Fitting a nanobody to a prolyl-tRNA synthetase associated domain

A phenylalanine on a loop of the target sits where a nanobody's CDR2 and CDR3 meet, offering both a side chain to lean on and a backbone to hydrogen bond with. That target is a prolyl-tRNA synthetase associated domain-containing protein from the Terrabacteria group, and the binder is a 123-residue VHH. All structures and outcomes here are computed predictions, plausible but unverified by experiment.

Target sequence: MNKQEIFDFVDKQEIWHEVTEHEAAFTMEEALNMEMPYPDREAKNLFVRDDKKQNYYLITVCGPKRVQLKEFKKAQGTRRLSFASAEDLKEMLDVLPGSVSPLGLLNNEECNVKLFLDEEFVQGSGIIGIHPNENTATIWMKTEDLLTMIRRHGNEAQVVEL

Starting binder: EVQLLESGGGEVQPGGSLRLSCAASGFTFSVYPMSWYRQAPGKQREWVSIINGGGNTRYAESVKGRFTISRDNAKNTLYLQMSSLRAEDTAVYYCARVDIGGSYISYDWFLYWGQGTLVTVKP

In silico complex, binder last:
Amino acid sequence: MNKQEIFDFVDKQEIWHEVTEHEAAFTMEEALNMEMPYPDREAKNLFVRDDKKQNYYLITVCGPKRVQLKEFKKAQGTRRLSFASAEDLKEMLDVLPGSVSPLGLLNNEECNVKLFLDEEFVQGSGIIGIHPNENTATIWMKTEDLLTMIRRHGNEAQVVEL
Amino acid sequence: EVQLLESGGGEVQPGGSLRLSCAASGFTFSVYPMSWYRQAPGKQREWVSIINGGGNTRYAESVKGRFTISRDNAKNTLYLQMSSLRAEDTAVYYCARVDIGGSYISYDWFLYWGQGTLVTVKP
Repeated sequence: MNKQEIFDFVDKQEIWHEVTEHEAAFTMEEALNMEMPYPDREAKNLFVRDDKKQNYYLITVCGPKRVQLKEFKKAQGTRRLSFASAEDLKEMLDVLPGSVSPLGLLNNEECNVKLFLDEEFVQGSGIIGIHPNENTATIWMKTEDLLTMIRRHGNEAQVVEL
Repeated sequence: EVQLLESGGGEVQPGGSLRLSCAASGFTFSVYPMSWYRQAPGKQREWVSIINGGGNTRYAESVKGRFTISRDNAKNTLYLQMSSLRAEDTAVYYCARVDIGGSYISYDWFLYWGQGTLVTVKP
């Protein structure tokens, strides 16, 4: 699913959502300098793999947070982790670096990428802001609706303290 | 082996134009974001522009409206079209591959660059 296919899919879910179109945002600083309706709800995504290239994880975290992969490994009991490649992103999620989103999991036909989602997104307003697989827009929706869509697709999703 | 080879630099009068090219090999060019950086004499290297594999772009404020980044994924080539050149644009220009597996990148996260090509804007 590309940007427009994601919009069409979300529209068919009959859930609350808003769309903000914007310039391509390549850095978190660029995204934070844009006028956004829910600025504290913007997500940052890290696509990682273990040292044997057998397990792949998507870590969705509040934008300003820093994730230490060593601490994440310890907390979640994974093997040693590193960023997955741009080739992995294209092959497994059909997305490019800078445009990674939990909605990329809808392109993961093997359903072998596990989502780890920052519990802060289920707290407060319960809103999350994520790209529609392109970095020129942000979709705002309820975090629980996102989790439902990903789990219905077939991927494991876990809410964690990050 | 990742290789990036810049070309197209030279001398130009103020207000002139140049087109820089970067030939890339040793990786799947079409999926990587590519950037231009420059380094003026006695200054730190600075970011100029970025383009992702799908053609989405961004520019530093100092070059916005004057420079255009583009790519030809079939030819594994990155371009920078420079126009309305000024003396402050005099620098060595570098092609860089951005290598990160996330939704956001740092412009300090460049693992590979070329040798550079010199652009001189005459006074």

Numbering runs sequentially along each chain, without an antibody scheme. The phenylalanine is target F26, surrounded by binder I50, N52, R58 and I105. CDR3 pairs its backbone with target F26, N45, F47 and G98, while CDR1 rests on the helix carrying target A86 and E87. Each mutant is made from the incumbent, the best design so far, and compared with it.

The first mutant, N52Q+S103Y, is predicted to underperform the incumbent by a wide margin. Binder N52 normally rests on target F26, and S103 in CDR3 hydrogen bonds to the backbone of target N45. The mutant has no reliable modelled placement. A tyrosine may be too large for the serine's niche, though either mutation could be responsible.

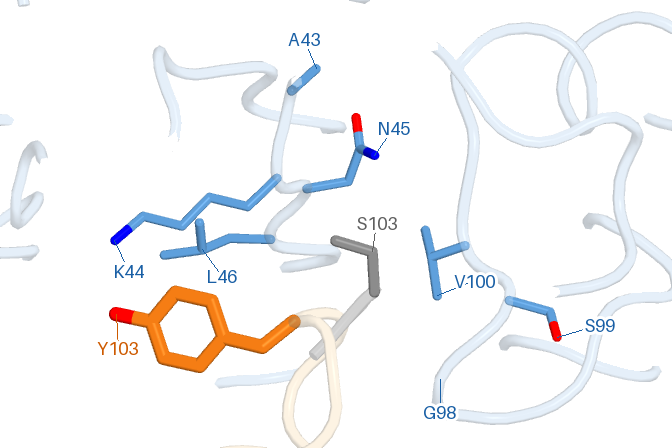
S103Y near target N45 and V100, with the old side chain gray, the new one orange and target residues blue. Each close-up shows one of several predicted models, with close polar atoms joined by dashes; some don't hold up in repeat predictions, and the text doesn't count them.

If N56M is tested, it should come out behind the incumbent. Binder N56, in CDR2, only grazes the target. Methionine settles against target T136, but nearby binder R58 loses its salt bridge to target E23 and its packing on E30, which may outweigh the new contact.

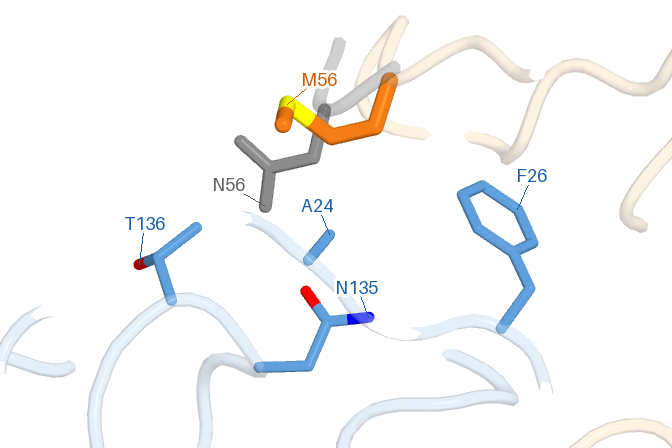
N56M beside target A24, F26, N135 and T136.

With Y32R+S103D introduced, predicted affinity falls. In CDR1, R32 trades the tyrosine's packing and hydrogen bond with target E87 for a salt bridge, and binder V31 loses target K90. Binder D103 keeps the backbone bonds, adds a hydrogen bond to target N45 and touches K44. These contacts do not clearly explain the drop, though partly burying a charge could be costly.

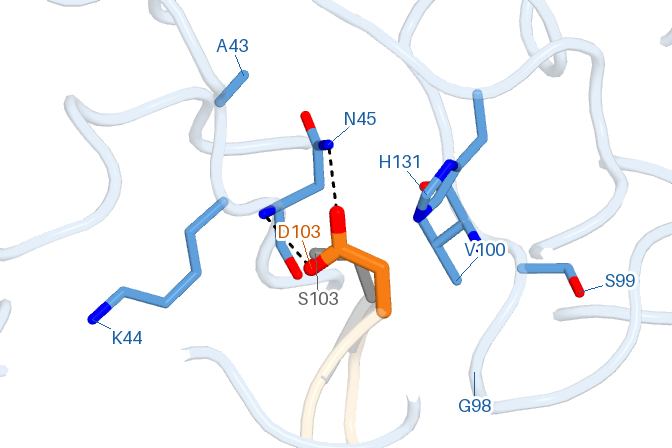
S103D among target K44, N45 and V100.

As a result of G53R+Y104H, much of the predicted affinity is lost. Binder G53 lies just within reach of target L96, while Y104 spreads across target A25, T27, M28, A31 and K44. No dependable complex emerges, so crowding by arginine and poorer coverage by histidine are only possibilities.

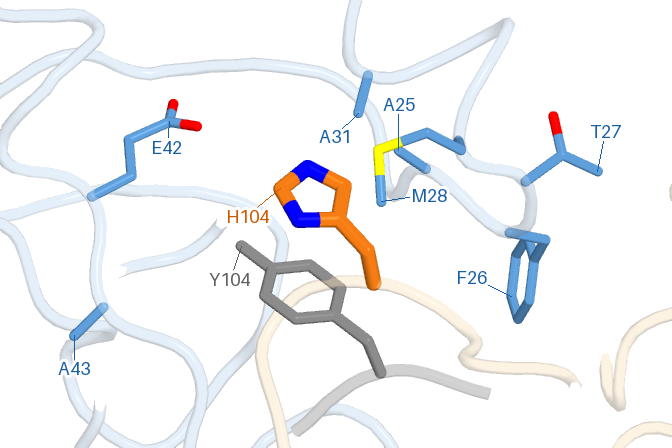
Y104H near target A25, T27, M28 and A31.

Assessed computationally, R58Y+G101R badly underperforms the incumbent. Binder R58 bridges to target E23 and E30, which tyrosine has no charge to do, and G101 lies against the backbone of target F47, where arginine may fit poorly. The mutant's position is too uncertain to check either idea.

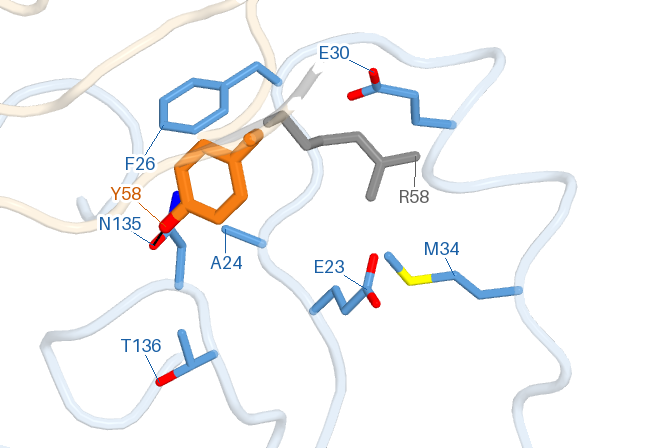
R58Y with target E23, F26 and E30.

Put to the test, N56R+I105F should finish far behind the incumbent. Binder N56 is peripheral, but I105 both packs against target F26 and pairs with its backbone. A rigid ring might upset that fit, although the mutations are not separated and no trustworthy structure shows what happens.

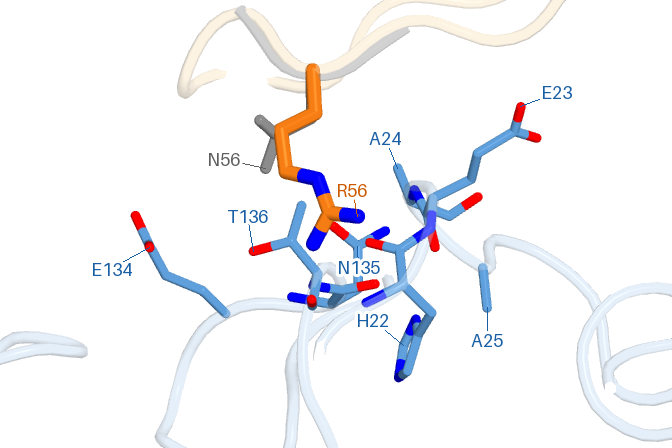
N56R laid onto the earlier design's pose, near target A24, N135 and T136.

With R58K in place, modelled affinity holds steady, and the incumbent stays. Lysine keeps the salt bridge to target E23 and the packing on F26 and E30, while giving up the E30 bridge and a hydrogen bond to the A24 backbone. A long, positive side chain seems sufficient here.

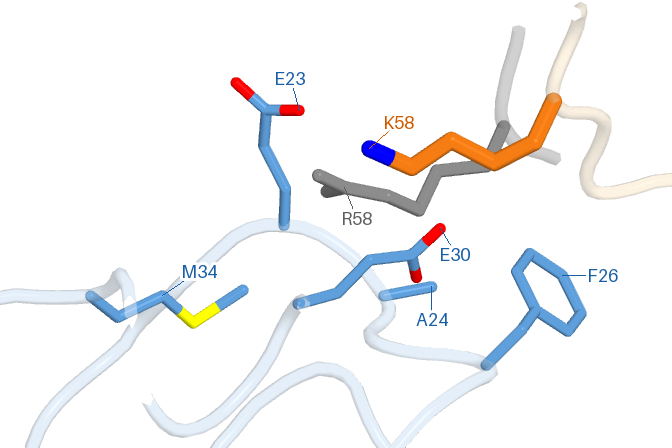
R58K beside target E23, A24, F26 and E30.

With G101L+G102E, predicted affinity is neither gained nor lost, and neither mutation is kept. The binder's glycines make backbone hydrogen bonds to target F47 and G98. Their replacements lose these, but both lean on target F83, and E102 forms a salt bridge with target K44. Side-chain contacts appear to compensate for backbone ones.

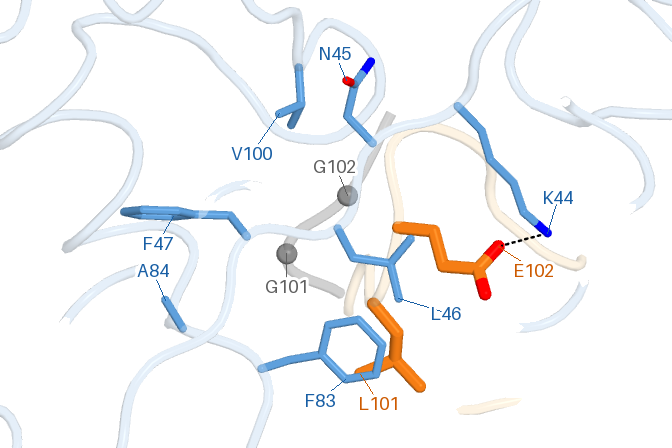
G101L+G102E near target K44, F47 and F83.

N56Y+G101A is predicted to outperform the incumbent, and both mutations carry forward. Binder Y56 lies against target A24, F26 and T136, which asparagine only skimmed. Binder A101 retains the backbone bond to target F47 and adds packing on F47, A84 and L89. Both plausibly fill unused space, so neither can take sole credit.

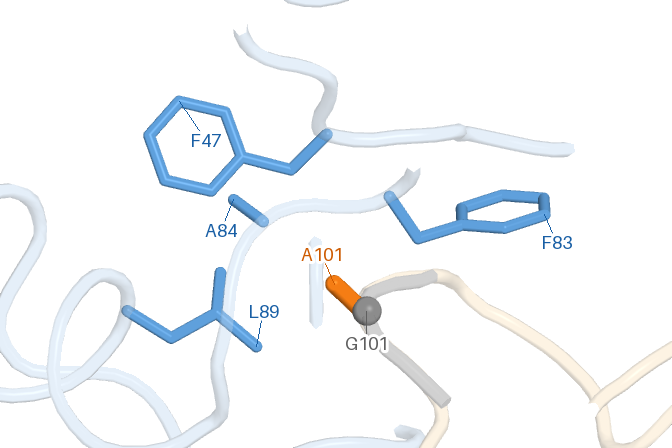
G101A among target F47, F83, A84 and L89.

If P33I is tested, it should come out ahead, so it joins the incumbent. This CDR1 position touches target P97 before and after, while binder Y56 loses contact with target F26. The contacts leave the gain unexplained, though replacing proline might relax the loop.

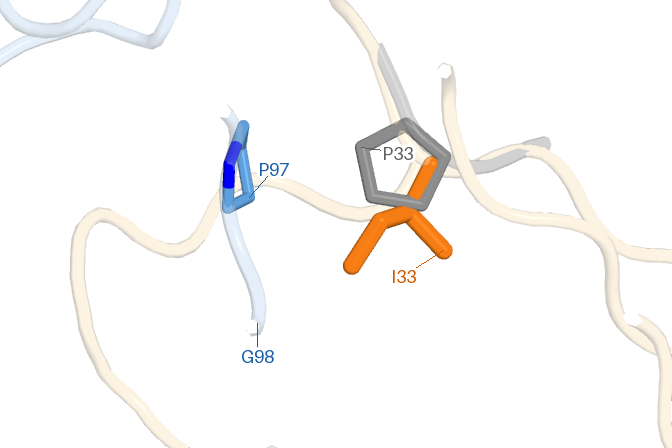
P33I next to target P97 and G98.

With V31L+I33L introduced, expected affinity is about unchanged, and the incumbent remains. Binder L31 exchanges target L96 for E87, and L33 reaches target F26 as well as P97. Elsewhere, binder T28 lets go of target E87, among other shifts. The leucines seem to redistribute contact without improving it.

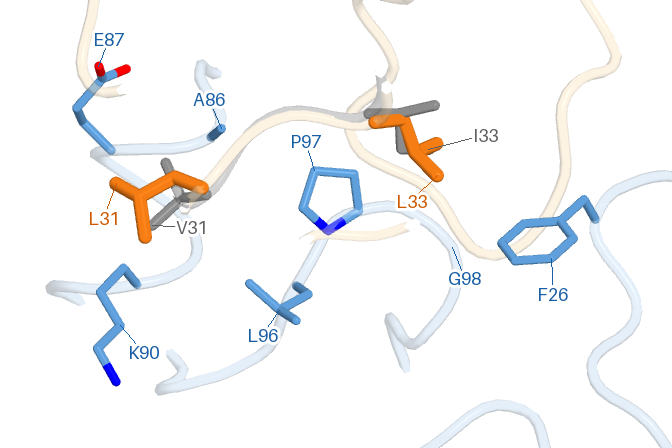
V31L+I33L with target F26, E87, K90, L96 and P97.

R58N+Y104L results in a loss of computed affinity. Binder N58 still touches target F26, but offers E30 a hydrogen bond in place of a salt bridge and releases the A24 backbone. Binder L104 retains only target F26 from the tyrosine's broad footprint. Lost charge and lost aromatic surface could both contribute.

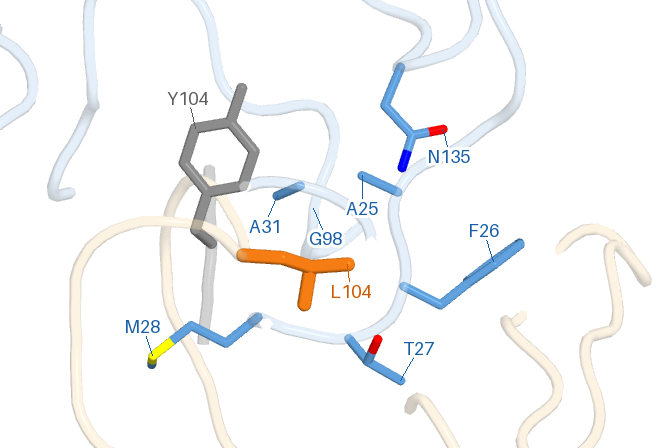
Y104L near target F26, T27, M28 and A31.

Assessed alone, Y104W underperforms the incumbent in the predictions. Tryptophan keeps target T27, M28, A31 and K44 but misses A25 and F26. This suggests that the patch suits the particular shape of tyrosine, and that a larger ring is no substitute.

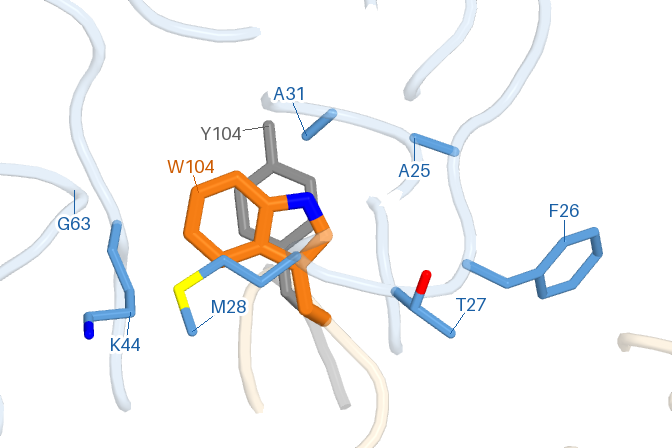
Y104W among target A25, F26, M28 and K44.

V31A+A101D should, if tested, trail far behind the incumbent. Binder V31 covers target A86, K90 and L96, and A101 nestles among target F47, A84 and L89. The mutant cannot be placed with confidence. A carboxylate in that nonpolar recess is a likely liability, and trimming the valine may add to the damage.

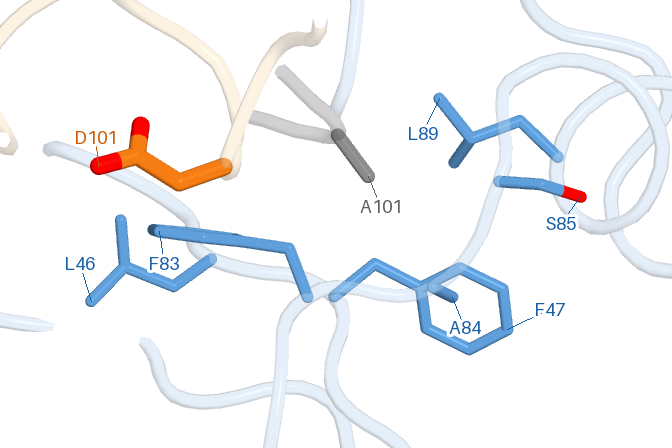
A101D laid onto the earlier design's pose, near target F47, A84 and L89.

With I100E+Y107R introduced, predicted affinity rises, and both CDR3 mutations are kept. Binder Y107 has no consistent partner in the incumbent, whereas R107 rests on target T27 and forms a salt bridge with E30. Binder I100 only brushes target P97, while E100 lies against target F83. Binder A101 and F110 also pick up that ring, though A101 gives up its packing on target F47 and A84. The charge pair, the repacking or both may account for the gain.

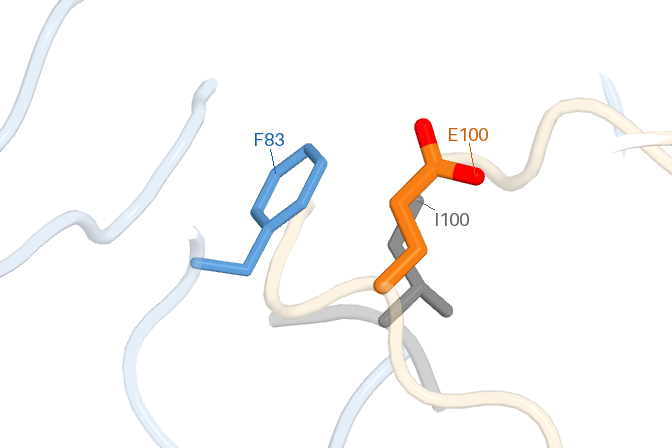
I100E beside target F83.

The best design overall is P33I+N56Y+I100E+G101A+Y107R, predicted to bind far better than the start through a confidently modelled interface.

Final binder: EVQLLESGGGEVQPGGSLRLSCAASGFTFSVYIMSWYRQAPGKQREWVSIINGGGYTRYAESVKGRFTISRDNAKNTLYLQMSSLRAEDTAVYYCARVDEAGSYISRDWFLYWGQGTLVTVKP

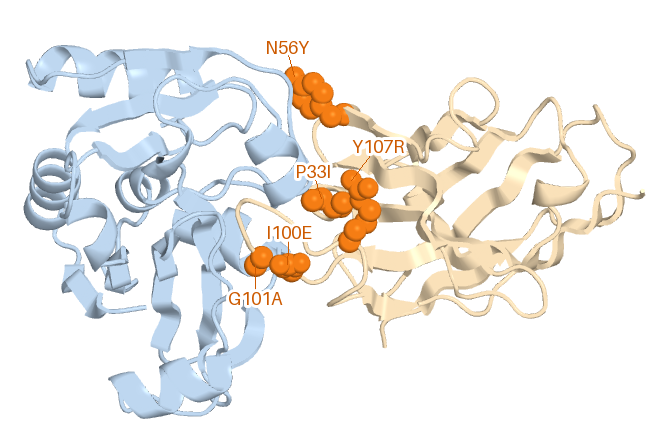
The final complex, with the target pale blue, the binder pale orange and side chains that differ from the start as orange spheres.

The predictions favor a binder whose CDR3 backbone pairs with target F26, N45, F47 and G98, using small residues at binder 101 to 103, tyrosine at 104 and isoleucine at 105. Around that core, they favor V31, Y32 and I33 against the target's E87 helix and P97 loop, and I50 and N52 against target F26. Long, positive side chains at binder 58 and 107 suit target E23 and E30, and tyrosine at 56 covers target A24 and T136, although the gains at binder 56, 100, 101 and 107 are seen only in pairs.

They disfavor methionine at binder 56 and tryptophan at 104. Paired mutations also caution, less directly, against other replacements at 104, removing the charge at 58, adding one at 101, and putting bulk or charge at 103.